Nanobody design against a DUF433 domain-containing protein

A lysine on one of the target's helices stood out at this site, its charged side chain met by aromatic, polar and acidic groups of the starting nanobody. The target was a DUF433 domain-containing protein from Desulfobacterales, possibly a single domain of it. All structures and outcomes here were computed, and no affinity was measured.

Target sequence: MGIMDIKLNPINIEDYLEIQSNMMRLKGYRIGIEHIVKCYQEGFTAEQISQEFPGVSLMKIYVIIAYYLQNKKTVDKYINQQIFFAEQQMKQDDQKTPLPVVERLRTIRRQKEKVLNENTFFTG

Starting nanobody sequence: QVQLQESGGGLVQAGGSLRLSCAVSGITVSDNAMYWYRQAPGKQRELVAIIAESGSKAYADSAKGRFTISRDNTKNTVYLQMDNLKPEDTAVYYCNAFAGDTDYWGQGTQVTVSS

Predicted structure:
């Protein structure tokens, strides 16, 4: 009996990423990758990010992060374009928020930091 | 000075093929993300294809399976091979580079697909 054959199946980015209507989106979802990548850039873990996207596996979050790390120039341009476009829409429509997932995660982090600081201050 | 010059557009029957070229000077295509966009009259400019600095390729859904982006590093040129063309593909096609936090655009080449 020979040594077991091991074959490496490539991760094909086209199974996870699509371009539609000038958006780089997670394939099969209406989720632009700017939401995922911006949270990652701010130090949130893939696990924290995946909790904000029910139905999206952690593996898909990691694939998008890996794509970003390999293609920073491409993705940074895209993110900057989406933020700029969202800011122009905010001037015309105050009801729209750029990157609402980022804002939710920021709020949670600030509240945890506030509680920690209050406990430290008052335990003295 | 960064310059991009598209060529290879023209009139073609539906089902036909064209190859667009983008000759680049002032930056190296292998070190930068390179893009093809298109704009039809009365419509917003839309992304068609990316070749990232790593060489990874991505396509808009409207182009997937029919268009192929590539580059030739010795000629410092980016290509868009367009197969099975449809009247919906009629547009001005633009080459774009993003380098040093600045977008550089070519002047565009017209592609017209007759039914």
């Amino acid at each position: 009996m020979g040594i077991m054959d091991i074959k490496l199946n490539p991760i094909n980015i086209e199974d996870y990423l699509e371009i539609q209507s000038n958006m780089m989106r997670l394939k099969g979802y209406r989720i632009g990758i700017e939401h995922i990548v911006k949270c990652y850039q701010e130090g949130f873990t893939a696990e924290q990010i995946s909790q904000e996207f029910p139905g999206v596996s952690l593996m898909k979050i990691y694939v998008i992060i890996a794509y970003y790390l390999q293609n920073k120039k491409t993705v940074d341009k895209y993110i900057n374009q989406q933020i700029f476009f969202a800011e122009q829409q905010m001037k015309q429509d105050d009801q729209k928020t750029p990157l609402p997932v980022v804002e939710r995660l920021r709020t949670i982090r600030r509240q945890k930091e506030k509680v920690l600081n209050e406990n430290t201050f008052f335990t003295g | 000075q960064v310059q991009l010059q598209e060529s290879g557009g023209g009139l073609v029957q539906a089902g036909g093929s064209l190859r667009l070229s983008c000759a680049v000077s002032g930056i190296t295509v292998s070190d930068n993300a390179m893009y093809w966009y298109r704009q039809a009259p009365g419509k917003q400019r839309e992304l068609v294809a990316i070749i990232a600095e790593s060489g990874s390729k991505a396509y808009a859904d409207s182009a997937k399976g029919r268009f192929t982006i590539s580059r030739d590093n010795t000629k410092n040129t980016v290509y868009l091979q367009m197969d099975n063309l449809k009247p919906e593909d009629t547009a001005v096609y633009y080459c774009n580079a993003f380098a040093g936090d600045t977008d550089y655009w070519g002047q565009g080449t017209q592609v017209t697909v007759s039914s």

Numbering runs sequentially along each chain, without an antibody scheme. The lysine was target K77, contacted by nanobody Y35, N96, F98 and D103. CDR2 lay against target Q70 to T74, while framework L47 and A60 rested on target I19, in a strand. Each variant was made from, and compared with, the best design up to that point, called the working design.

Variant 1. Binding strength for the variant with A33I, Y35E, N96W and F98Y was predicted to be far lower than for the starting design. No reliable complex emerged. A33 in CDR1 had rested on target T74, and the other residues had all contacted target K77. A glutamate might suit a lysine, but any benefit could have been outweighed by added bulk or the loss of N96's hydrogen bond.

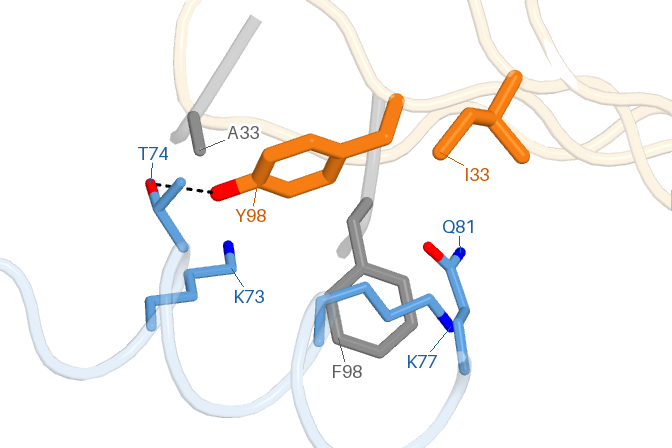
F98Y and A33I near target K73, T74, K77 and Q81, with old side chains gray, new ones orange and target residues blue. Dashes in these pictures mark polar contacts in a single prediction; a bond that most other predictions lack is treated as absent in the text.

Variant 2. Upon A33G, E53D, S54G and A58V, the modelled complex formed more readily, and this became the working design. In CDR2, V58 lay against target L17, E18 and I19, where alanine had only grazed I19. The shorter D53 stayed hydrogen-bonded to target K73 and T74 and added bonds involving T74's backbone. G54 reached target N71 through its backbone, replacing serine's bond there and giving up contact with target Q70. G33 and I50 drew back from target T74, while Y35 gained contact with it. Better hydrophobic filling and a closer polar fit were both plausible, but no mutation was isolated.

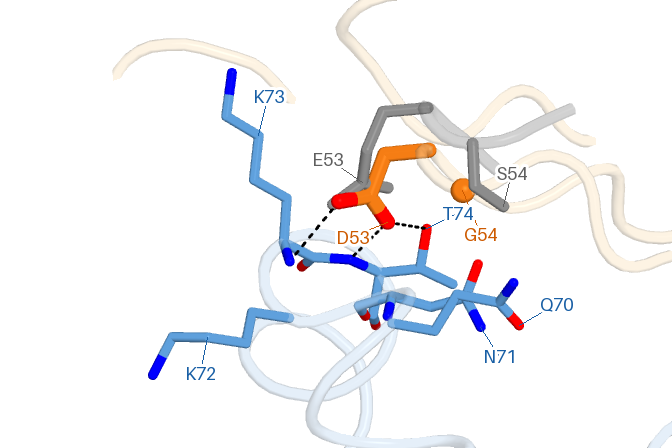
E53D and S54G beside target Q70, N71, K72, K73 and T74.

Variant 3. Against the target, the T102G variant was predicted to perform worse than the working design. Neither residue at this CDR3 position made a lasting contact, so the interface offered no explanation. Glycine may have loosened the loop beside D103.

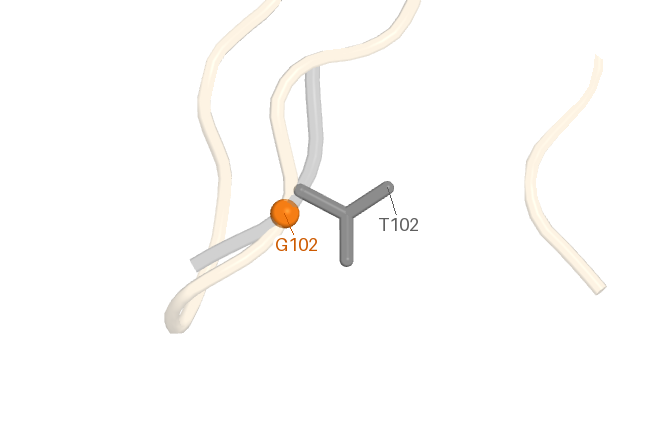
T102G, with no target residue close enough to be drawn.

Variant 4. With G33L and D103A, predicted binding strength fell far below that of the working design. The nanobody could not be placed with confidence. Leucine added bulk where glycine had just brushed target T74, and alanine removed the carboxylate that formed a salt bridge with target K77. Either could have been responsible.

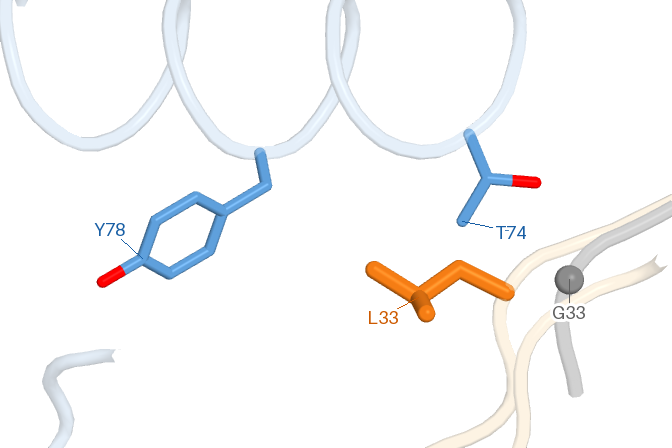
G33L near target T74 and Y78.

Variant 5. Upon Y35T, G54M, F98W and D103Q, the complex was predicted to form far less readily. No dependable arrangement was found. Around target K77, one nanobody ring was removed, another enlarged and the acid neutralized. Methionine also replaced the glycine whose backbone had bonded to target N71, so the loss could not be traced to one change.

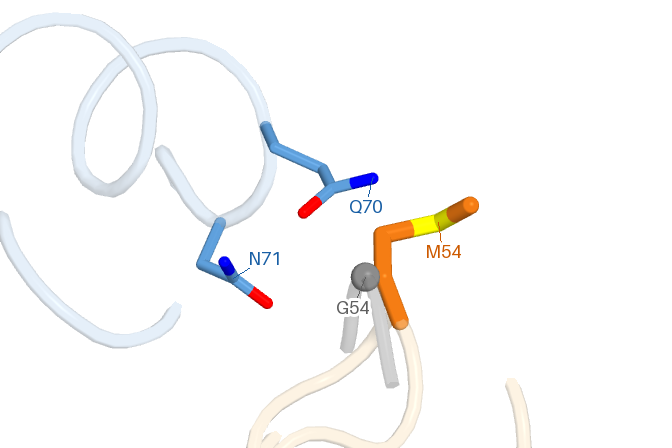
G54M beside target Q70 and N71.

Variant 6. The variant with G33S, Y35E, S56K and K57I performed far worse than the working design in the prediction. Its placement was uncertain. Y35 had covered target T74 and K77, with G33 just reaching T74. In CDR2, S56 had touched target Y67 and hydrogen-bonded to target Q70, and K57's backbone had bonded to target E14. Losing the tyrosine ring or crowding the serine's space might each have hurt.

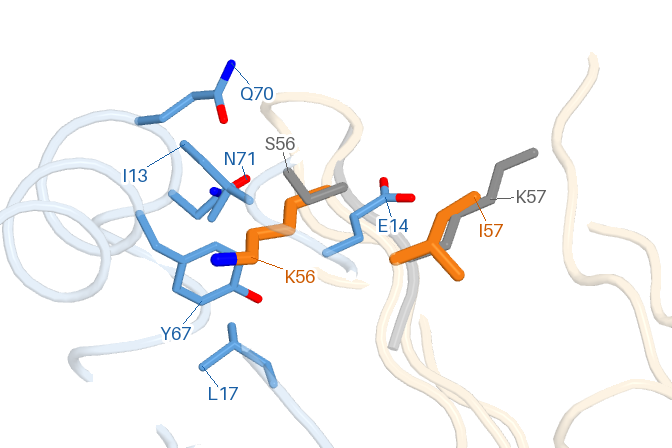
S56K and K57I, laid onto the earlier design's pose, near target I13, E14, L17, Y67, Q70 and N71.

Variant 7. Predicted binding strength for the Y59N variant was higher than for the working design, and the mutation was carried forward. This CDR2 position exchanged a backbone hydrogen bond with target I19 for one with target E14, and nanobody I50 gained contact with target M24. Since both bonds used the nanobody's backbone, the smaller side chain probably helped indirectly, by letting the segment settle differently.

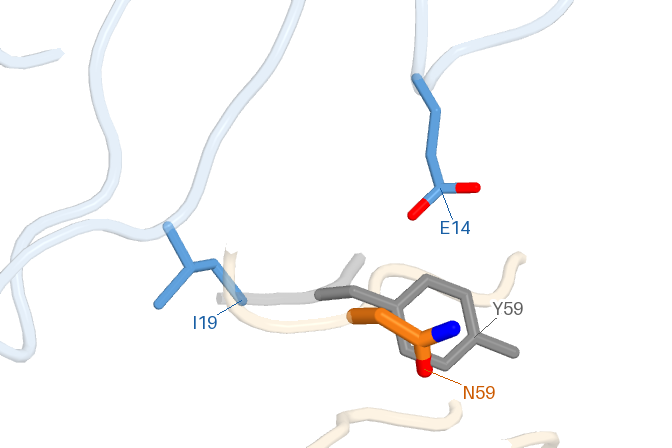
Y59N with target E14 and I19.

Variant 8. Upon K57R, the modelled complex formed about as readily, and the working design kept its lysine. Both side chains only skimmed target I13 and E14. Exchanging one long, positive residue for another at the edge of the interface apparently mattered little.

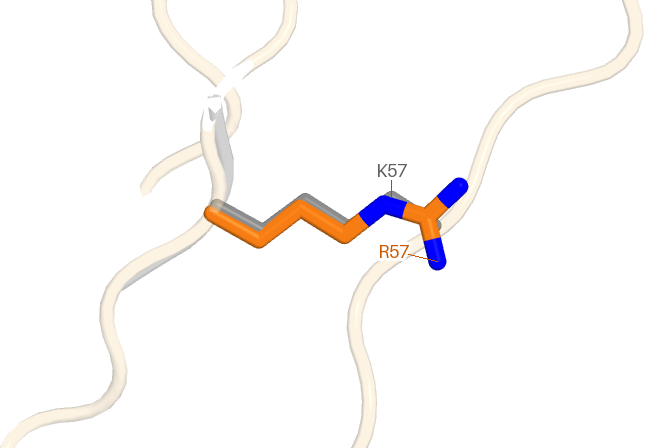
K57R, with no target residue near enough to be shown.

Variant 9. Against the target, the D53S variant was predicted to perform far worse than the working design. It yielded no trustworthy complex. D53 had nestled against target N71 and K73, hydrogen-bonding to the target backbone from K72 to T74. Backbone amides at the start of a helical stretch suit a carboxylate, and a short, neutral hydroxyl probably could not replace it.

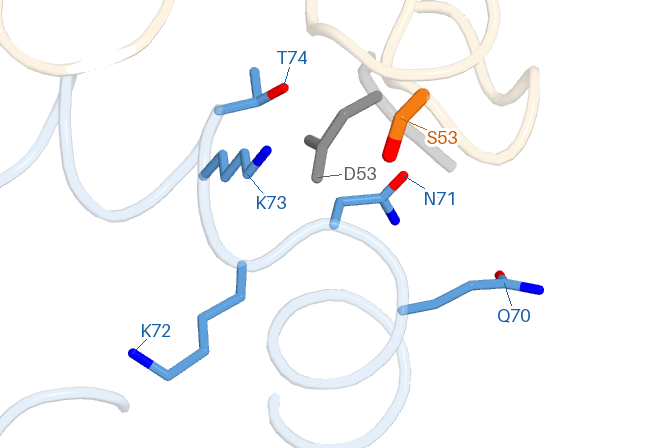
D53S facing target Q70, N71, K72, K73 and T74.

Variant 10. Computed binding strength for the G55A variant was far lower than for the working design. No convincing binding mode remained. G55 had made only a glancing contact with target N71, too little to explain the drop. The CDR2 turn may have needed a backbone shape that glycine adopts easily and alanine does not.

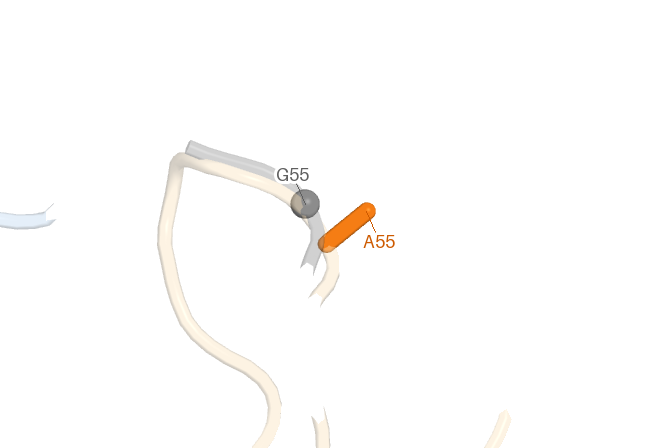
G55A, with no target residue within drawing range.

Variant 11. Upon D31Q and I50F, the complex was predicted to form more readily, and the pair entered the working design. F50 in CDR2 kept isoleucine's contacts with target I19 and M24 and also reached target T74. Q31 in CDR1 gave up a backbone hydrogen bond to target K73 and hardly met it. Nanobody S56 gained contact and a hydrogen bond with target Y67, while D53 lost its bond to target K72. The larger ring spanning strand and helix seemed the likelier cause, though neither mutation was tried alone.

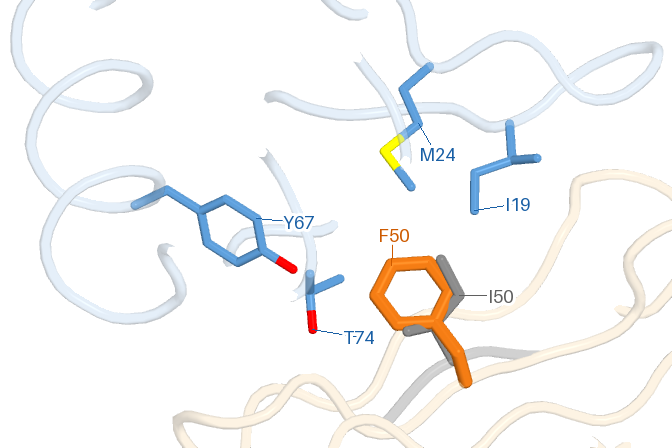
I50F among target I19, M24, Y67 and T74.

Variant 12. The variant with S56M and N96Q was predicted to perform far worse than the working design. The model gave no reliable placement. Methionine removed the hydroxyl at target Y67, and glutamine lengthened the CDR3 amide that had bonded to target K77. Both sites may have depended on a short polar side chain.

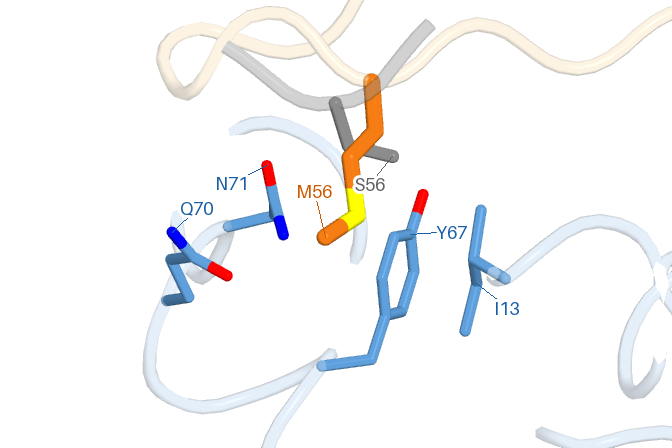
S56M near target I13, Y67, Q70 and N71.

Variant 13. Predicted binding strength for the N59Y variant was far lower than for the working design. The restored tyrosine kept the backbone bond to target E14, but framework D61 lost its backbone pairing with target I19. The E14 bond alone therefore did not explain asparagine's advantage. The ring may have disturbed how the neighboring segment met the target strand, at a greater cost in this later design.

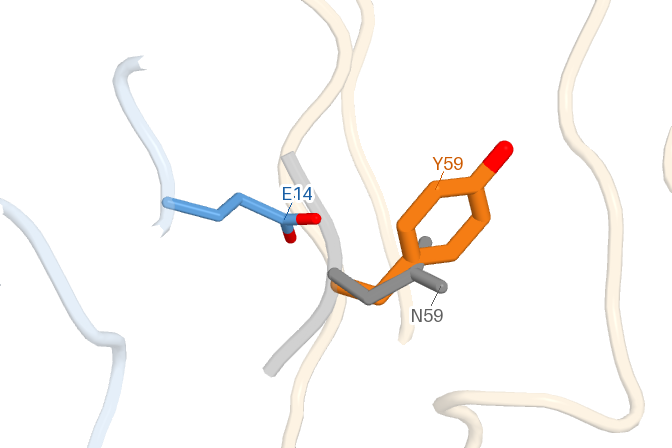
N59Y beside target E14.

Variant 14. Upon Y35H and F98D, the modelled complex formed far less readily. Its geometry was left uncertain. Both original rings had lain against target K77, and Y35 against target T74 too. A lysine offers a hydrocarbon stem as well as a charge, and smaller, more polar residues probably covered it poorly, even with an added acid.

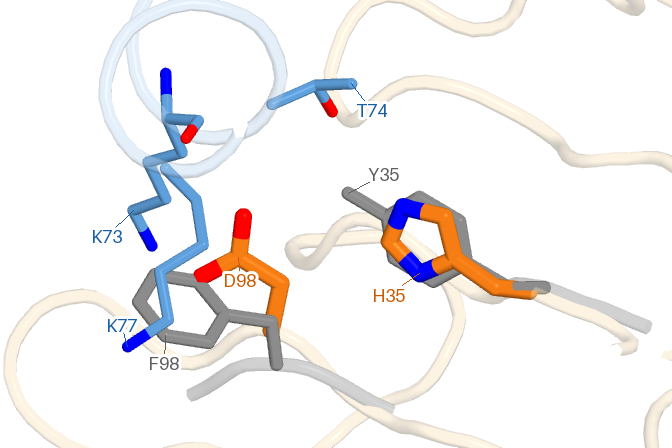
F98D and Y35H near target K73, T74 and K77.

Variant 15. Against the target, the variant with N59R and D103Q was predicted to perform worse than the working design. R59 kept the backbone bond to target E14 and added a salt bridge to it. Q103 lost the bridge to target K77 and only grazed target Q81. Nanobody G100 and D101 engaged K77 instead, through a backbone bond and a salt bridge, while Y35 and N96 lost their hold on it. S56 also lost its bond to target Y67. The new charge pairs apparently did not repay this rearrangement.

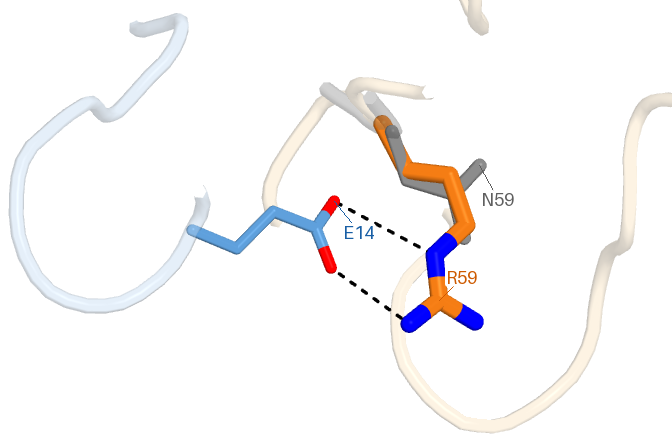
N59R next to target E14.

Variant 16. With S56L and F98K, computed binding strength was far lower than for the working design. No credible complex was obtained. Leucine could not supply serine's hydrogen bond to target Y67, and lysine put a positive charge where a ring had lain on target K77. Crowding, repulsion or both may have contributed.

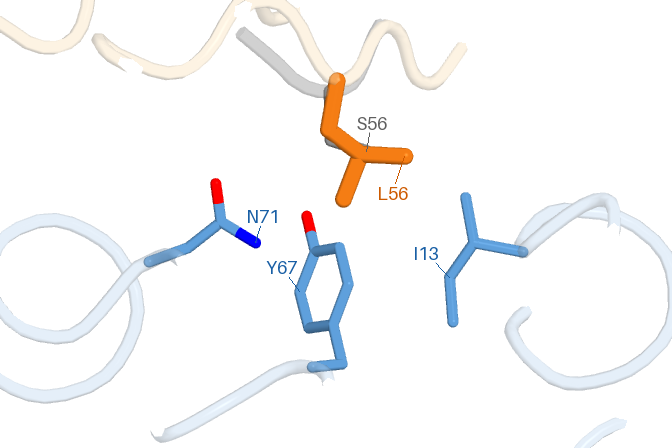
S56L, laid onto the earlier design's pose, near target I13, Y67 and N71.

Variant 17. Upon D53Q, the complex was predicted to form far less readily. The nanobody had no well-defined position. Glutamine can make hydrogen bonds, but it lacks the charge that aspartate had presented to target K73 and T74. The similarly sized glutamate had bonded there in the starting design, while serine had fared poorly, so charge seemed to matter more than length.

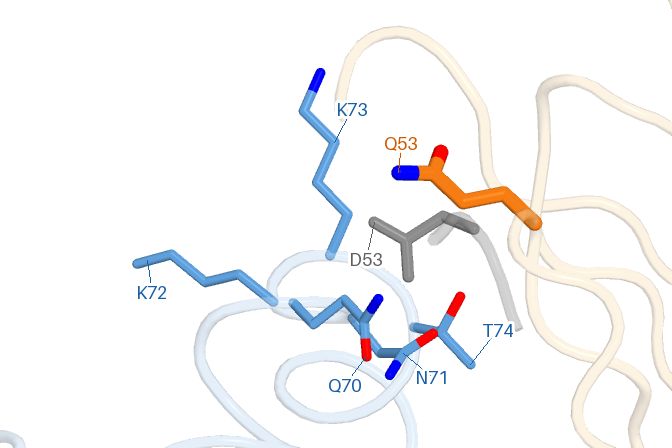
D53Q facing target Q70, N71, K72, K73 and T74.

Variant 18. In the prediction, the N96R variant performed far worse than the working design. It could not be positioned reliably. A small amide that had hydrogen-bonded to target K77 became a long, positive side chain, likely both to crowd and to repel that lysine.

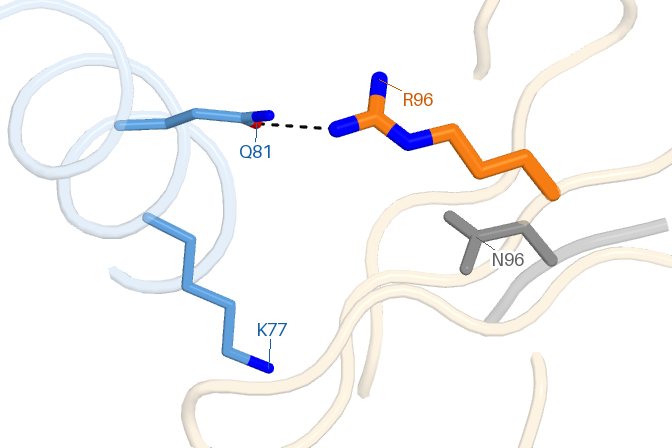
N96R near target K77 and Q81.

Variant 19. Predicted binding strength for the Y35A variant was far lower than for the working design. No confident model of the complex resulted. Alanine removed the ring that had covered target T74 and K77. This single mutation suggested that the tyrosine mattered in itself, consistent with the earlier combinations that had placed glutamate, threonine or histidine there.

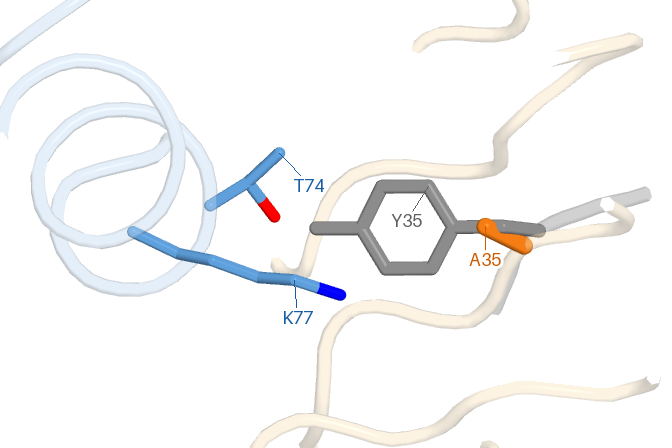
Y35A near target T74 and K77.

The best design overall was variant 11, carrying D31Q, A33G, I50F, E53D, S54G, A58V and Y59N. It was predicted to bind far better than the starting design, although its modelled interface was only moderately confident.

Final nanobody sequence: QVQLQESGGGLVQAGGSLRLSCAVSGITVSQNGMYWYRQAPGKQRELVAFIADGGSKVNADSAKGRFTISRDNTKNTVYLQMDNLKPEDTAVYYCNAFAGDTDYWGQGTQVTVSS

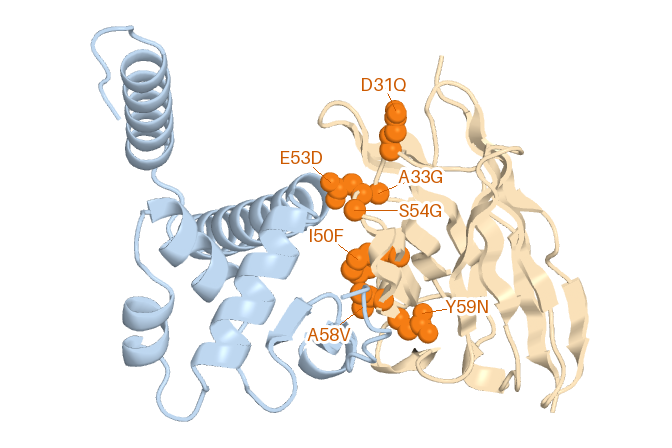
The whole final complex, with the target pale blue, the nanobody pale orange and side chains that differ from the start as orange spheres.

The predictions favored surrounding target K77 with aromatic rings at nanobody positions 35 and 98, a short amide at 96 and an acid at 103. Single mutations supported Y35 and N96, whereas F98 and D103 were changed only in combinations. At target N71 to T74, they favored a carboxylate at nanobody position 53 and glycine at 55. The best design also had small residues at 33 and 54 and a serine at 56, facing target Y67.

Along the target strands, the favored design covered L17, I19 and M24 with hydrophobic side chains, chiefly nanobody F50 and V58, supported by L47 and A60. Asparagine was preferred to tyrosine at nanobody position 59, and backbone hydrogen bonds held target E14, I19 and N22. Nanobody D61 and K64 remained near the like charges of target E18 and K27, and changes there went untested.

The predictions argued against neutralizing nanobody position 53, stripping the ring from 35, replacing G55, putting glycine at 102 or bringing positive charge toward target K77. Larger side chains at nanobody positions 33, 54 and 56 also appeared unfavorable, though that evidence came only from combined mutations.